Reading the interface between a minibinder and a bacterial peroxiredoxin

We begin with a helical minibinder of 90 residues, which lays its second helix across the target, a bacterial thioredoxin-dependent peroxiredoxin. Every structure and binding outcome here is a computational prediction, and none comes from an assay.

The target sequence: MPIAAGQPAPDFTLLADSGKPLTLSSLRGKWVVLYAYPKDSTATCTVQACDLRDGVPRFRRRKTVVIGISPDSVTSHQRFKAKNTLPFTLLADPEHVVLQAYDVWKEKLLYGRRYMGVVRTTFLIDPSGQIVRVFERVKARGHAEELLAAIAELA

The starting design: SMVERFIREMKRELATADEAGRRRAIERIQDNALDLLEELALEYGAQLDPRAQRAAERFWRLFDERRDPRLLLRAFEEYVRALQEQARRQ

Here is the predicted structure of the unmutated complex.
């Protein structure tokens, strides 16, 4: 079921890297950058996370919370976060329930090879909980600038 | 590049890996290769010339066998090189 701009973001509760639950609706009043990525600690996912990390002071000035989601465990997220000094929350979705609700857990085709995985996608959610922009098949570099420009345009 | 850095890191890791380290290296190569090849497909497109096709077949066979991380890494490197050479001809 596709997720598009103009829809309310599906609510959820998942364990964060802290080991504590996070509910999306608890973040009302703030912009939320919810980014889905395939796997902790790969070169590509590390570049993306570090790009977003470097943008966090600018996201904070715009009352924006960055949250990552992947199928990795809480323990994996803790290691990934510590190794790269990531200042934002990572959510564990090992059963793909929320990833499926956001329509990012899909069959991927790569040079003729088929496999299930996360399509690298970012959802920009406004303070009322509405999805206002979807960034599909995101490249690892330059995404923080892209998001900050979109927030400035839509604010 | 991300690919070159990754290959260098894995060569260093494999130089001192024990049996458990070799199994972990296979998983790291598998996970990274899927991500890195996806990035290359976005950049270069989905078509493979004959050299790239042969490199891909060898890589995916070793990927599925999950036995020898050194051979798997070498096959990945050769596959990436074939993709880069194909892209230069355009």
């Amino acid at each position: 079921m596709p997720i598009a701009a103009g829809q309310p973001a599906p609510d959820f509760t998942l364990l964060a890297d802290s080991g504590k639950p996070l509910t999306l609706s608890s973040l009302r009043g703030k912009w939320v950058v919810l980014y889905a990525y395939p796997k902790d600690s790969t070169a590509t996912c590390t570049v993306q996370a570090c790009d977003l990390r470097d943008g966090v002071p600018r996201f904070r000035r715009r009352k924006t919370v960055v949250i990552g989601i992947s199928p990795d465990s809480v323990t994996s997220h803790q290691r990934f976060k510590a190794k790269n000094t990531l200042p934002f929350t990572l959510l564990a979705d090992p059963e793909h329930v929320v990833l499926q609700a956001y329509d990012v857990w899909k069959e991927k085709l790569l040079y003729g090879r088929r496999y299930m995985g996360v399509v690298r996608t970012t959802f920009l959610i406004d303070p009322s909980g509405q999805i206002v922009r979807v960034f599909e098949r995101v490249k690892a570099r330059g995404h923080a600038e892209e998001l900050l420009a979109a927030i400035a345009e839509l604010a | 590049s991300m690919v070159e850095r990754f290959i260098r890191e894995m060569k260093r890791e494999l130089a001192t890996a024990d049996e458990a380290g070799r199994r972990r290296a296979i998983e790291r190569i598998q996970d990274n290769a899927l991500d890195l090849l996806e990035e290359l497909a976005l950049e270069y497109g989905a078509q493979l010339d004959p050299r790239a096709q042969r490199a891909a077949e060898r890589f995916w066979r070793l990927f599925d066998e999950r036995r020898d991380p050194r051979l798997l890494l070498r096959a990945f490197e050769e596959y990436v090189r074939a993709l880069q050479e194909q892209a230069r001809r355009q």

Along that helix, binder Asp31, Asp35 and Glu38 form salt bridges with target Lys39, Arg120 and Lys108, respectively. Binder Leu37, Ala41, Leu48 and Leu83 gather around target Tyr111, while the binder's third helix meets target Arg113. Each candidate makes substitutions in the best design so far, which we call the template.

Candidate 1. We start with M2L+N32D. In the binder's first helix, Met2 rests on target Val47; in its second, Asn32 touches target Thr42 and hydrogen-bonds to the Ala43 backbone. The predicted outcome is a complex of about the same stability, so the template stays. Leu2 adds target Ala43 and Thr44 to its contacts, and Asp32 keeps those of asparagine. Similarly sized side chains seem to do similar work here.

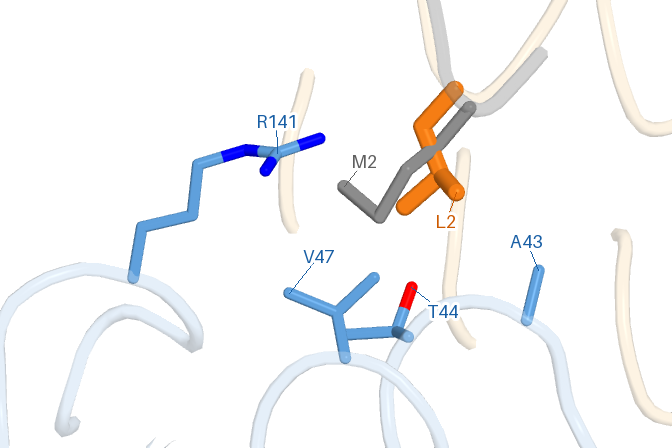
M2L near target Ala43, Thr44 and Val47, with the old side chain gray, the new one orange and target residues blue. Only one of the repeated predictions is pictured each time, with dashes for its possible hydrogen bonds; the text counts only contacts that most of the models share.

Candidate 2. E38D+E39W changes two second-helix glutamates, Glu38 paired with target Lys108 and Glu39 lying against target Thr44. This yields a binder predicted to grip far less firmly than the template. It cannot be placed reliably, so we have no new contacts to read. A shorter acid might miss the lysine, or tryptophan might crowd the interface.

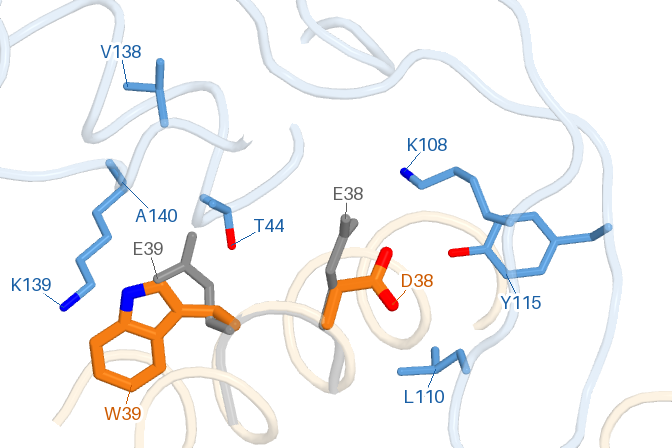
E38D+E39W laid onto the template's pose, near target Thr44 and Lys108.

Candidate 3. E39A+A41E alters second-helix residues that touch target Thr44 and Tyr111, respectively. The computed consequence for complex formation is a gain, and this becomes the template. Ala39 only grazes Thr44, while Glu41 lies against target Leu110 and Tyr111, with hydrogen bonds involving its own backbone and the tyrosine's. Binder Asp35 adds a bond to the target Ala43 backbone. The helix may seat better, though we cannot credit either substitution alone.

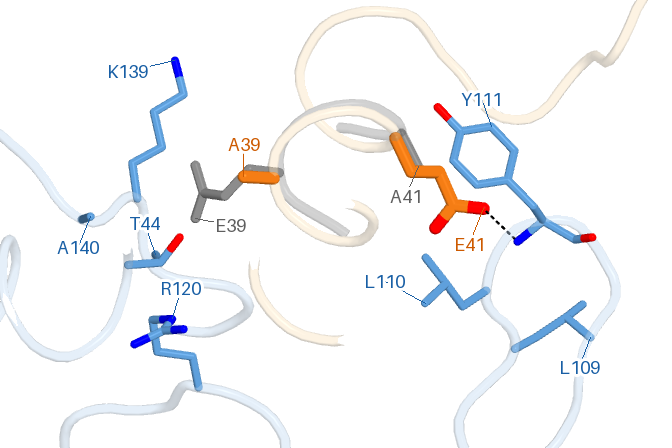
E39A+A41E beside target Thr44, Leu110 and Tyr111.

Candidate 4. In L40M+P50A, second-helix Leu40 merely brushes target Tyr111, and third-helix Pro50 has no lasting target contact. With these substitutions, the binder's hold is expected to stay about level, and we keep the template. Although binder Leu42 picks up target Lys139, both new residues remain peripheral, which probably explains the indifference.

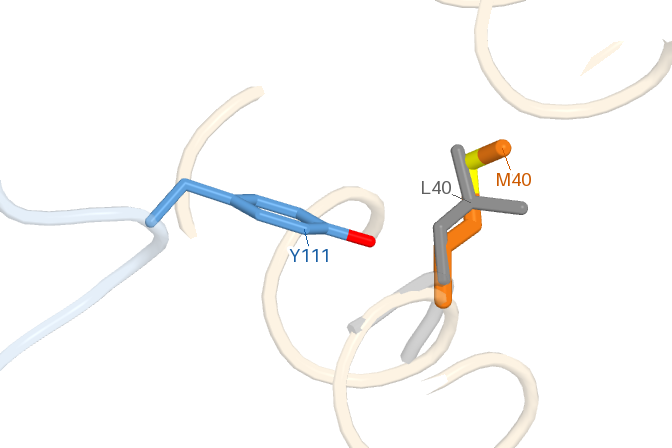
L40M beside target Tyr111.

Candidate 5. L40M+E57D pairs the same substitution near target Tyr111 with one at third-helix Glu57, which sits off the interface. The modelled complex is essentially unchanged in stability, and neither is kept. Met40 still only brushes the tyrosine, and Asp57 finds no partner. Binder Gly45 loses its backbone hydrogen bond to that tyrosine without evident cost.

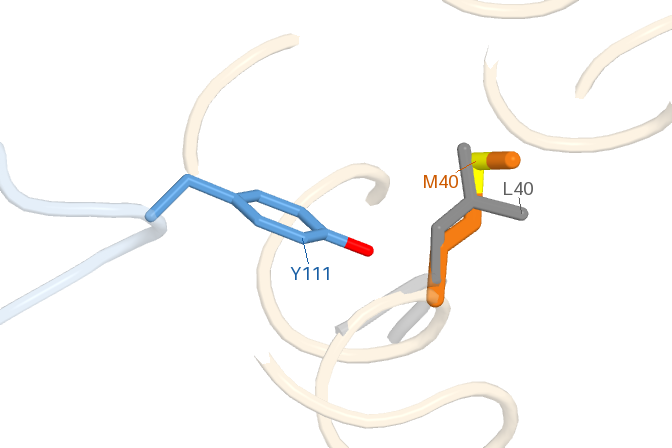
L40M and the neighbouring target Tyr111.

Candidate 6. L48M+Y79L replaces binder loop residue Leu48, which leans on target Tyr111, and fourth-helix Tyr79, which hardly reaches it. The resulting binder is predicted to grip more firmly and becomes the template. Met48 keeps the tyrosine contact, while Leu79 makes no steady contact. Binder Trp60 gains a hydrogen bond to the Tyr111 backbone as Glu41 loses one, and binder Phe63 meets target Arg113. Together, the substitutions may let the third helix settle against this part of the target.

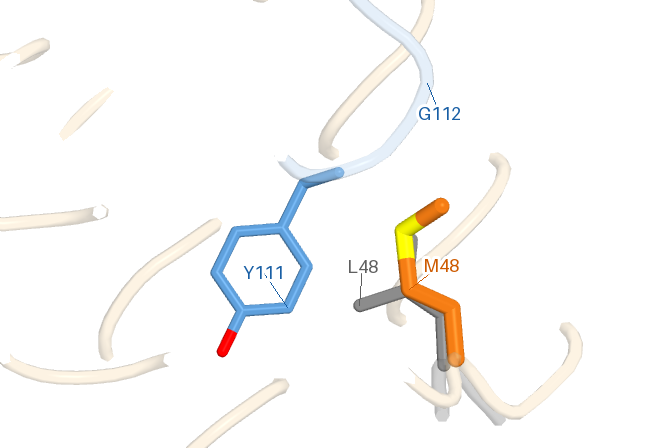
L48M beside target Tyr111 and Gly112.

Candidate 7. L34I+Q47N involves second-helix Leu34, against target Tyr115, and binder loop residue Gln47, at the fringe of target Tyr111. For complex formation, the prediction is no real difference, so the template stands. Both new residues keep those relationships, with small shifts elsewhere. Apparently either aliphatic side chain can cover Tyr115.

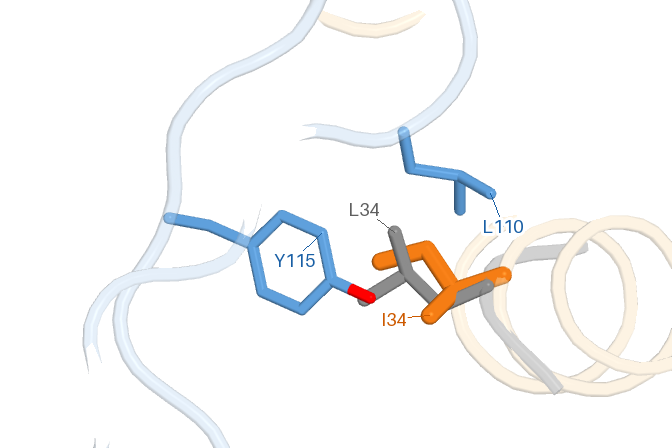
L34I beside target Leu110 and Tyr115.

Candidate 8. Now take L36Y+E41D in the second helix. Leu36 touches target Ala43; Glu41 touches target Leu110 and Tyr111 and bonds to the latter through its backbone. With this pair present, the hold is predicted to loosen, and we set it aside. Both replacements retain those contacts, and binder Leu40 even adds a backbone bond to Tyr111, so the contacts do not explain the loss.

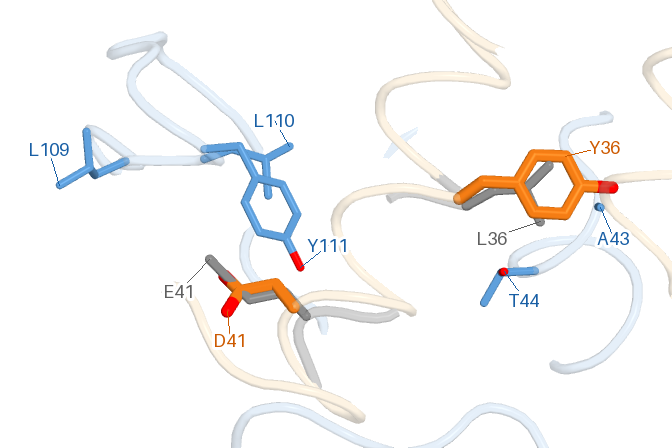
L36Y+E41D near target Ala43, Leu110 and Tyr111.

Candidate 9. E38W+F63Y changes the binder's partner for target Lys108 and the third-helix phenylalanine against target Arg113. The predicted outcome is a strongly destabilized complex, so the template stays. Trp38 lies against target Lys108 and Leu110 but cannot form a salt bridge, and Tyr63 scarcely reaches the arginine. Added hydrophobic contact seems a poor exchange for the charge pair, though both substitutions may contribute.

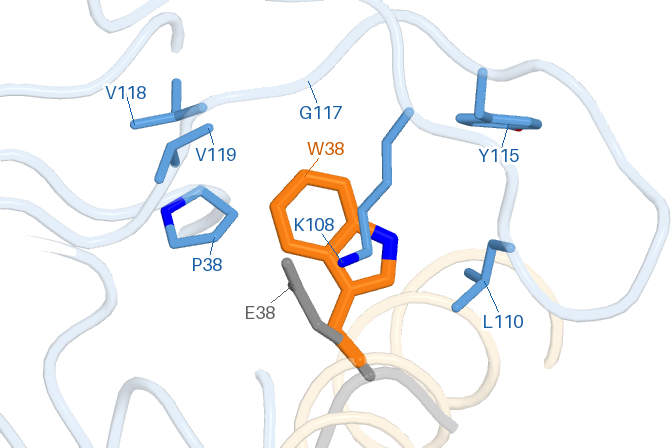
E38W among target Lys108, Leu110 and Tyr115.

Candidate 10. In M48N+W60F, binder Met48 rests on target Tyr111, while binder Trp60 bonds to that residue's backbone and lies along target Arg113. This yields a weaker computed grip and is not kept. Asn48 loses steady contact, and Phe60 keeps the arginine but has no ring NH to donate a hydrogen bond. Both changes plausibly weaken the enclosure of the tyrosine.

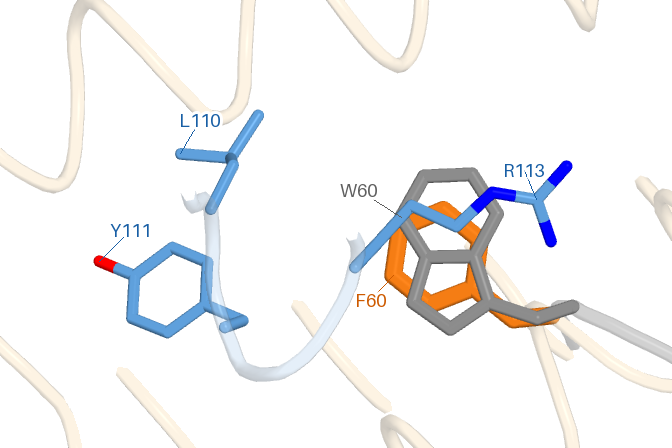
W60F near target Tyr111 and Arg113.

Candidate 11. E38V+E41K replaces the binder glutamate paired with target Lys108 and the one against target Leu110 and Tyr111. The predicted consequence for complex formation is a large loss, and we retain the template. Val38 touches Leu110, but the salt bridge is gone. Lys41 keeps its predecessor's contacts and adds a bond to the target Leu109 backbone. Binder Asp35 trades its hydrogen bonds to target Ala43 and Thr44 for one to the Cys45 backbone. The missing charge pair and this rearrangement are both plausible causes.

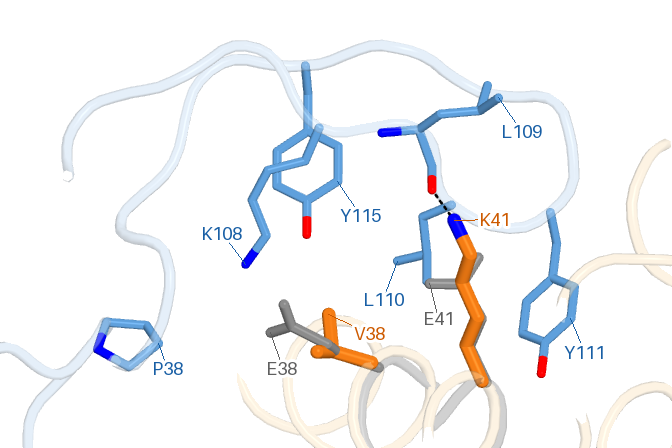
E38V+E41K near target Lys108, Leu109, Leu110 and Tyr111.

Candidate 12. L40M+E41A changes binder Leu40, at the edge of target Tyr111, and reverts binder Glu41, which touches target Leu110 and Tyr111. With both in place, the modelled hold stays about the same, as does the template. Met40 remains marginal; Ala41 gives up Leu110 but keeps its packing and backbone bond with the tyrosine. Glutamate thus looks dispensable here, hinting that E39A matters in candidate 3.

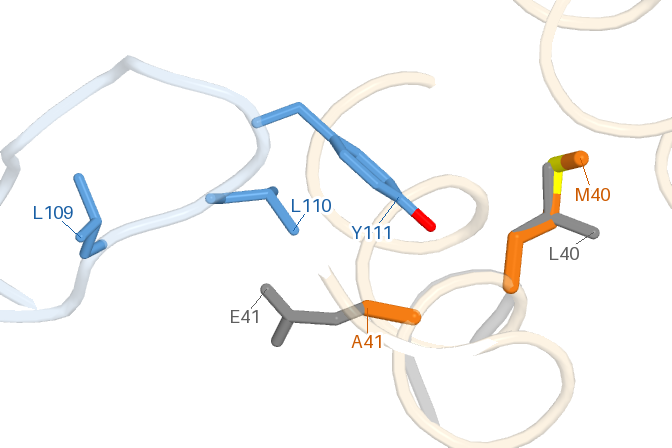
L40M+E41A beside target Leu110 and Tyr111.

Candidate 13. Consider D35E+M48N. Binder Asp35 hydrogen-bonds to target Thr42, Thr44 and the backbone of Ala43 and Thr44, and pairs with target Arg120; binder Met48 touches target Tyr111. The computed complex is greatly destabilized, and we drop the pair. Glu35 keeps the salt bridge and the Thr42 bond but loses the other hydrogen bonds, while Asn48 again disengages. Candidate 10 shares M48N and suffers less, suggesting that the longer acid fits this target site poorly.

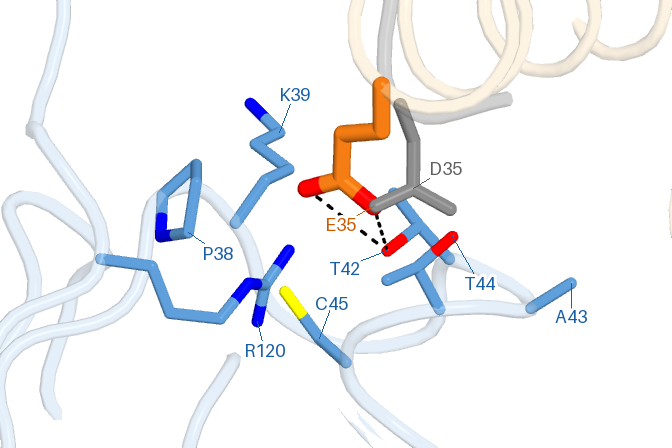
D35E among target Thr42, Ala43, Thr44 and Arg120.

Candidate 14. L36Y+G45F alters binder Leu36, on target Ala43, and the loop glycine whose backbone bonds to target Tyr111. This binder is expected to grip far less firmly and is not adopted. Phe45 keeps the backbone bond, but Tyr36 leaves the target, and binder Trp60 and Leu83 lose their links to Tyr111. The loop may need glycine's small size or flexibility, although L36Y also appears in an earlier loss.

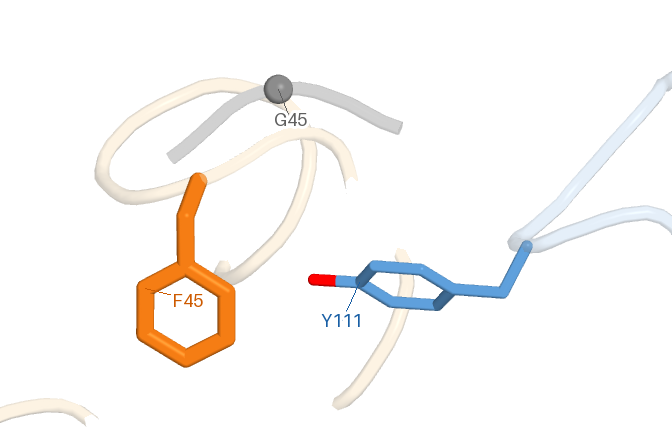
G45F beside target Tyr111.

Candidate 15. D31Y+E38Y puts tyrosines in place of the second-helix acids paired with target Lys39 and Lys108. For complex formation, the prediction is a large loss, so the template remains. Each tyrosine touches its lysine, but both salt bridges vanish. We can infer that these lysines favor an opposite charge over contact alone.

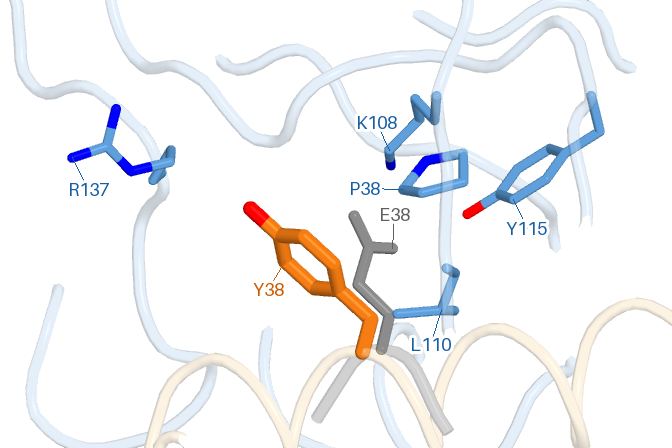
E38Y near target Lys108, Leu110 and Tyr115.

Candidate 16. In A39Y+M48I, binder Ala39 skims target Thr44 and binder Met48 rests on target Tyr111. Given these substitutions, the predicted hold loosens sharply, and neither goes forward. Tyr39 still hardly meets the threonine, Ile48 has no steady partner, and binder Glu41 loses Tyr111. New contacts elsewhere, including binder Glu9 with target Lys83, suggest a shifted pose, perhaps caused by bulk at 39 or branching at 48.

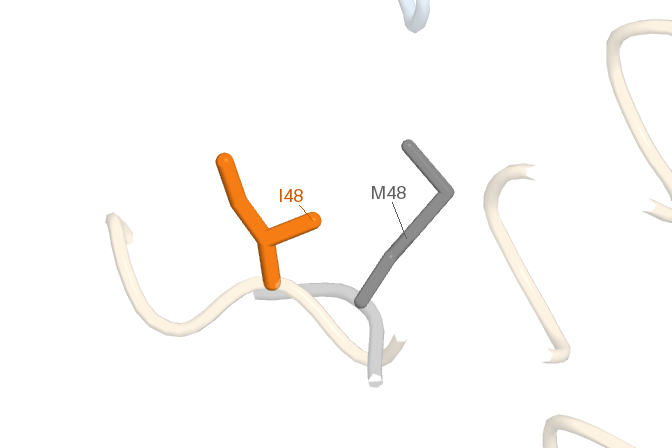
M48I, with the template laid onto the new pose and no target residue near enough to draw.

Candidate 17. D31N+L40F changes the binder aspartate paired with target Lys39 and the leucine skirting target Tyr111. The modelled outcome is a less stable complex, and we keep the template. Asn31 touches the lysine without a salt bridge, Phe40 stays marginal, and binder Asp35 and Trp60 each lose a bond to the target backbone. Asparagine nearly preserves aspartate's shape, so charge is a likely factor, though Phe40 may share the cost.

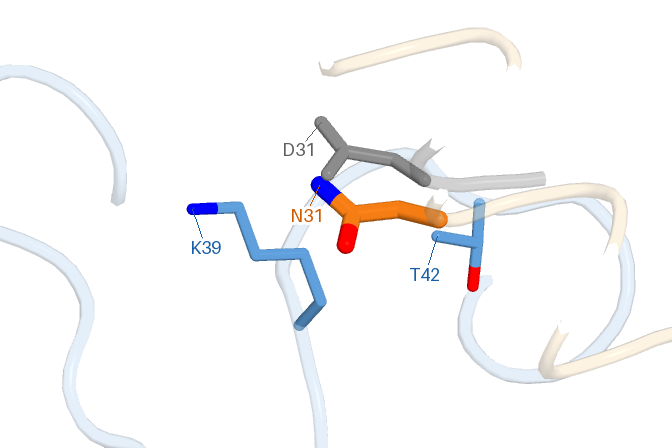
D31N beside target Lys39 and Thr42.

Candidate 18. L34W+M48Y brings aromatic rings to binder positions that touch target Tyr115 and Tyr111, respectively. The result is predicted to grip less firmly than the template and is not kept. Both contacts persist, Trp34 adds target Arg113, and Tyr48 bonds to the target Gly112 backbone. However, binder Asp35 loses its bonds to the backbone of target Ala43 and Thr44. The larger rings may win local contacts while unseating that aspartate.

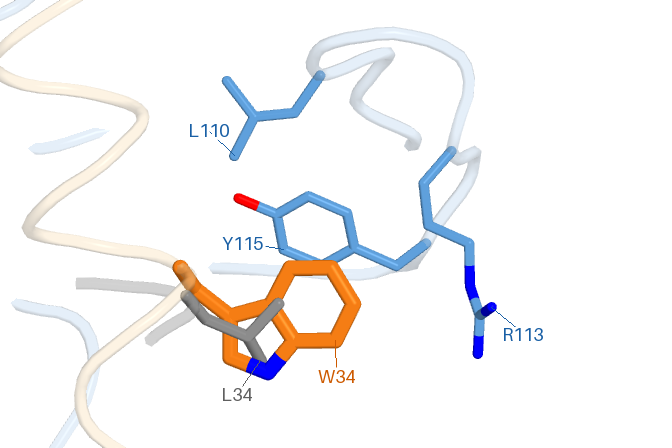
L34W near target Leu110, Arg113 and Tyr115.

The best design overall is therefore candidate 6, carrying E39A+A41E+L48M+Y79L. It is predicted to bind far better than the start, and its interface is modelled with confidence.

Its sequence: SMVERFIREMKRELATADEAGRRRAIERIQDNALDLLEALELEYGAQMDPRAQRAAERFWRLFDERRDPRLLLRAFEELVRALQEQARRQ

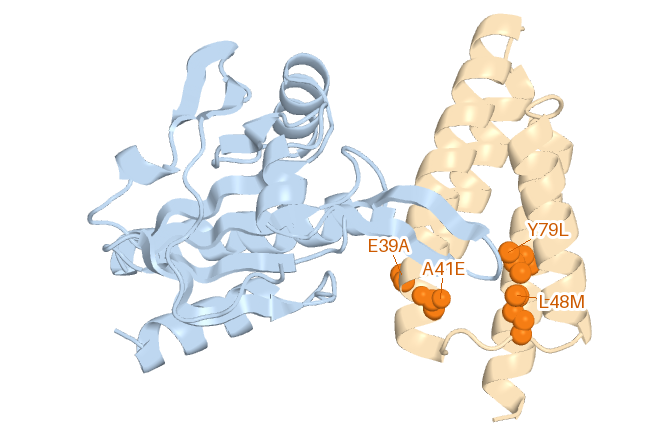
The final complex, with the target pale blue, the binder pale orange and side chains that differ from the start as orange spheres.

So what does this target want? Since the substitutions come in pairs, our reading of single positions is an inference. The predictions favor a helix presenting three acids: Asp31 for target Lys39, Glu38 for target Lys108, and the short Asp35 for target Arg120 and the stretch from Thr42 to Thr44. They also favor enclosing target Tyr111 with binder Leu37, Met48, Leu83 and the backbone of Gly45, while binder Trp60 bonds to the tyrosine's backbone and joins Phe63 and Asp64 at target Arg113.

Elsewhere on the binder, they favor leucine or isoleucine at 34, leucine at 36 and 79, alanine at 39, and glutamate or alanine at 41. Modest substitutions at 2, 32, 40, 47, 50 and 57 make little difference. The predictions argue against neutralizing or resizing the three acids, putting asparagine, isoleucine or tyrosine at 48, and adding large aromatics at 34, 36, 39 or 45, even where these bring new contacts.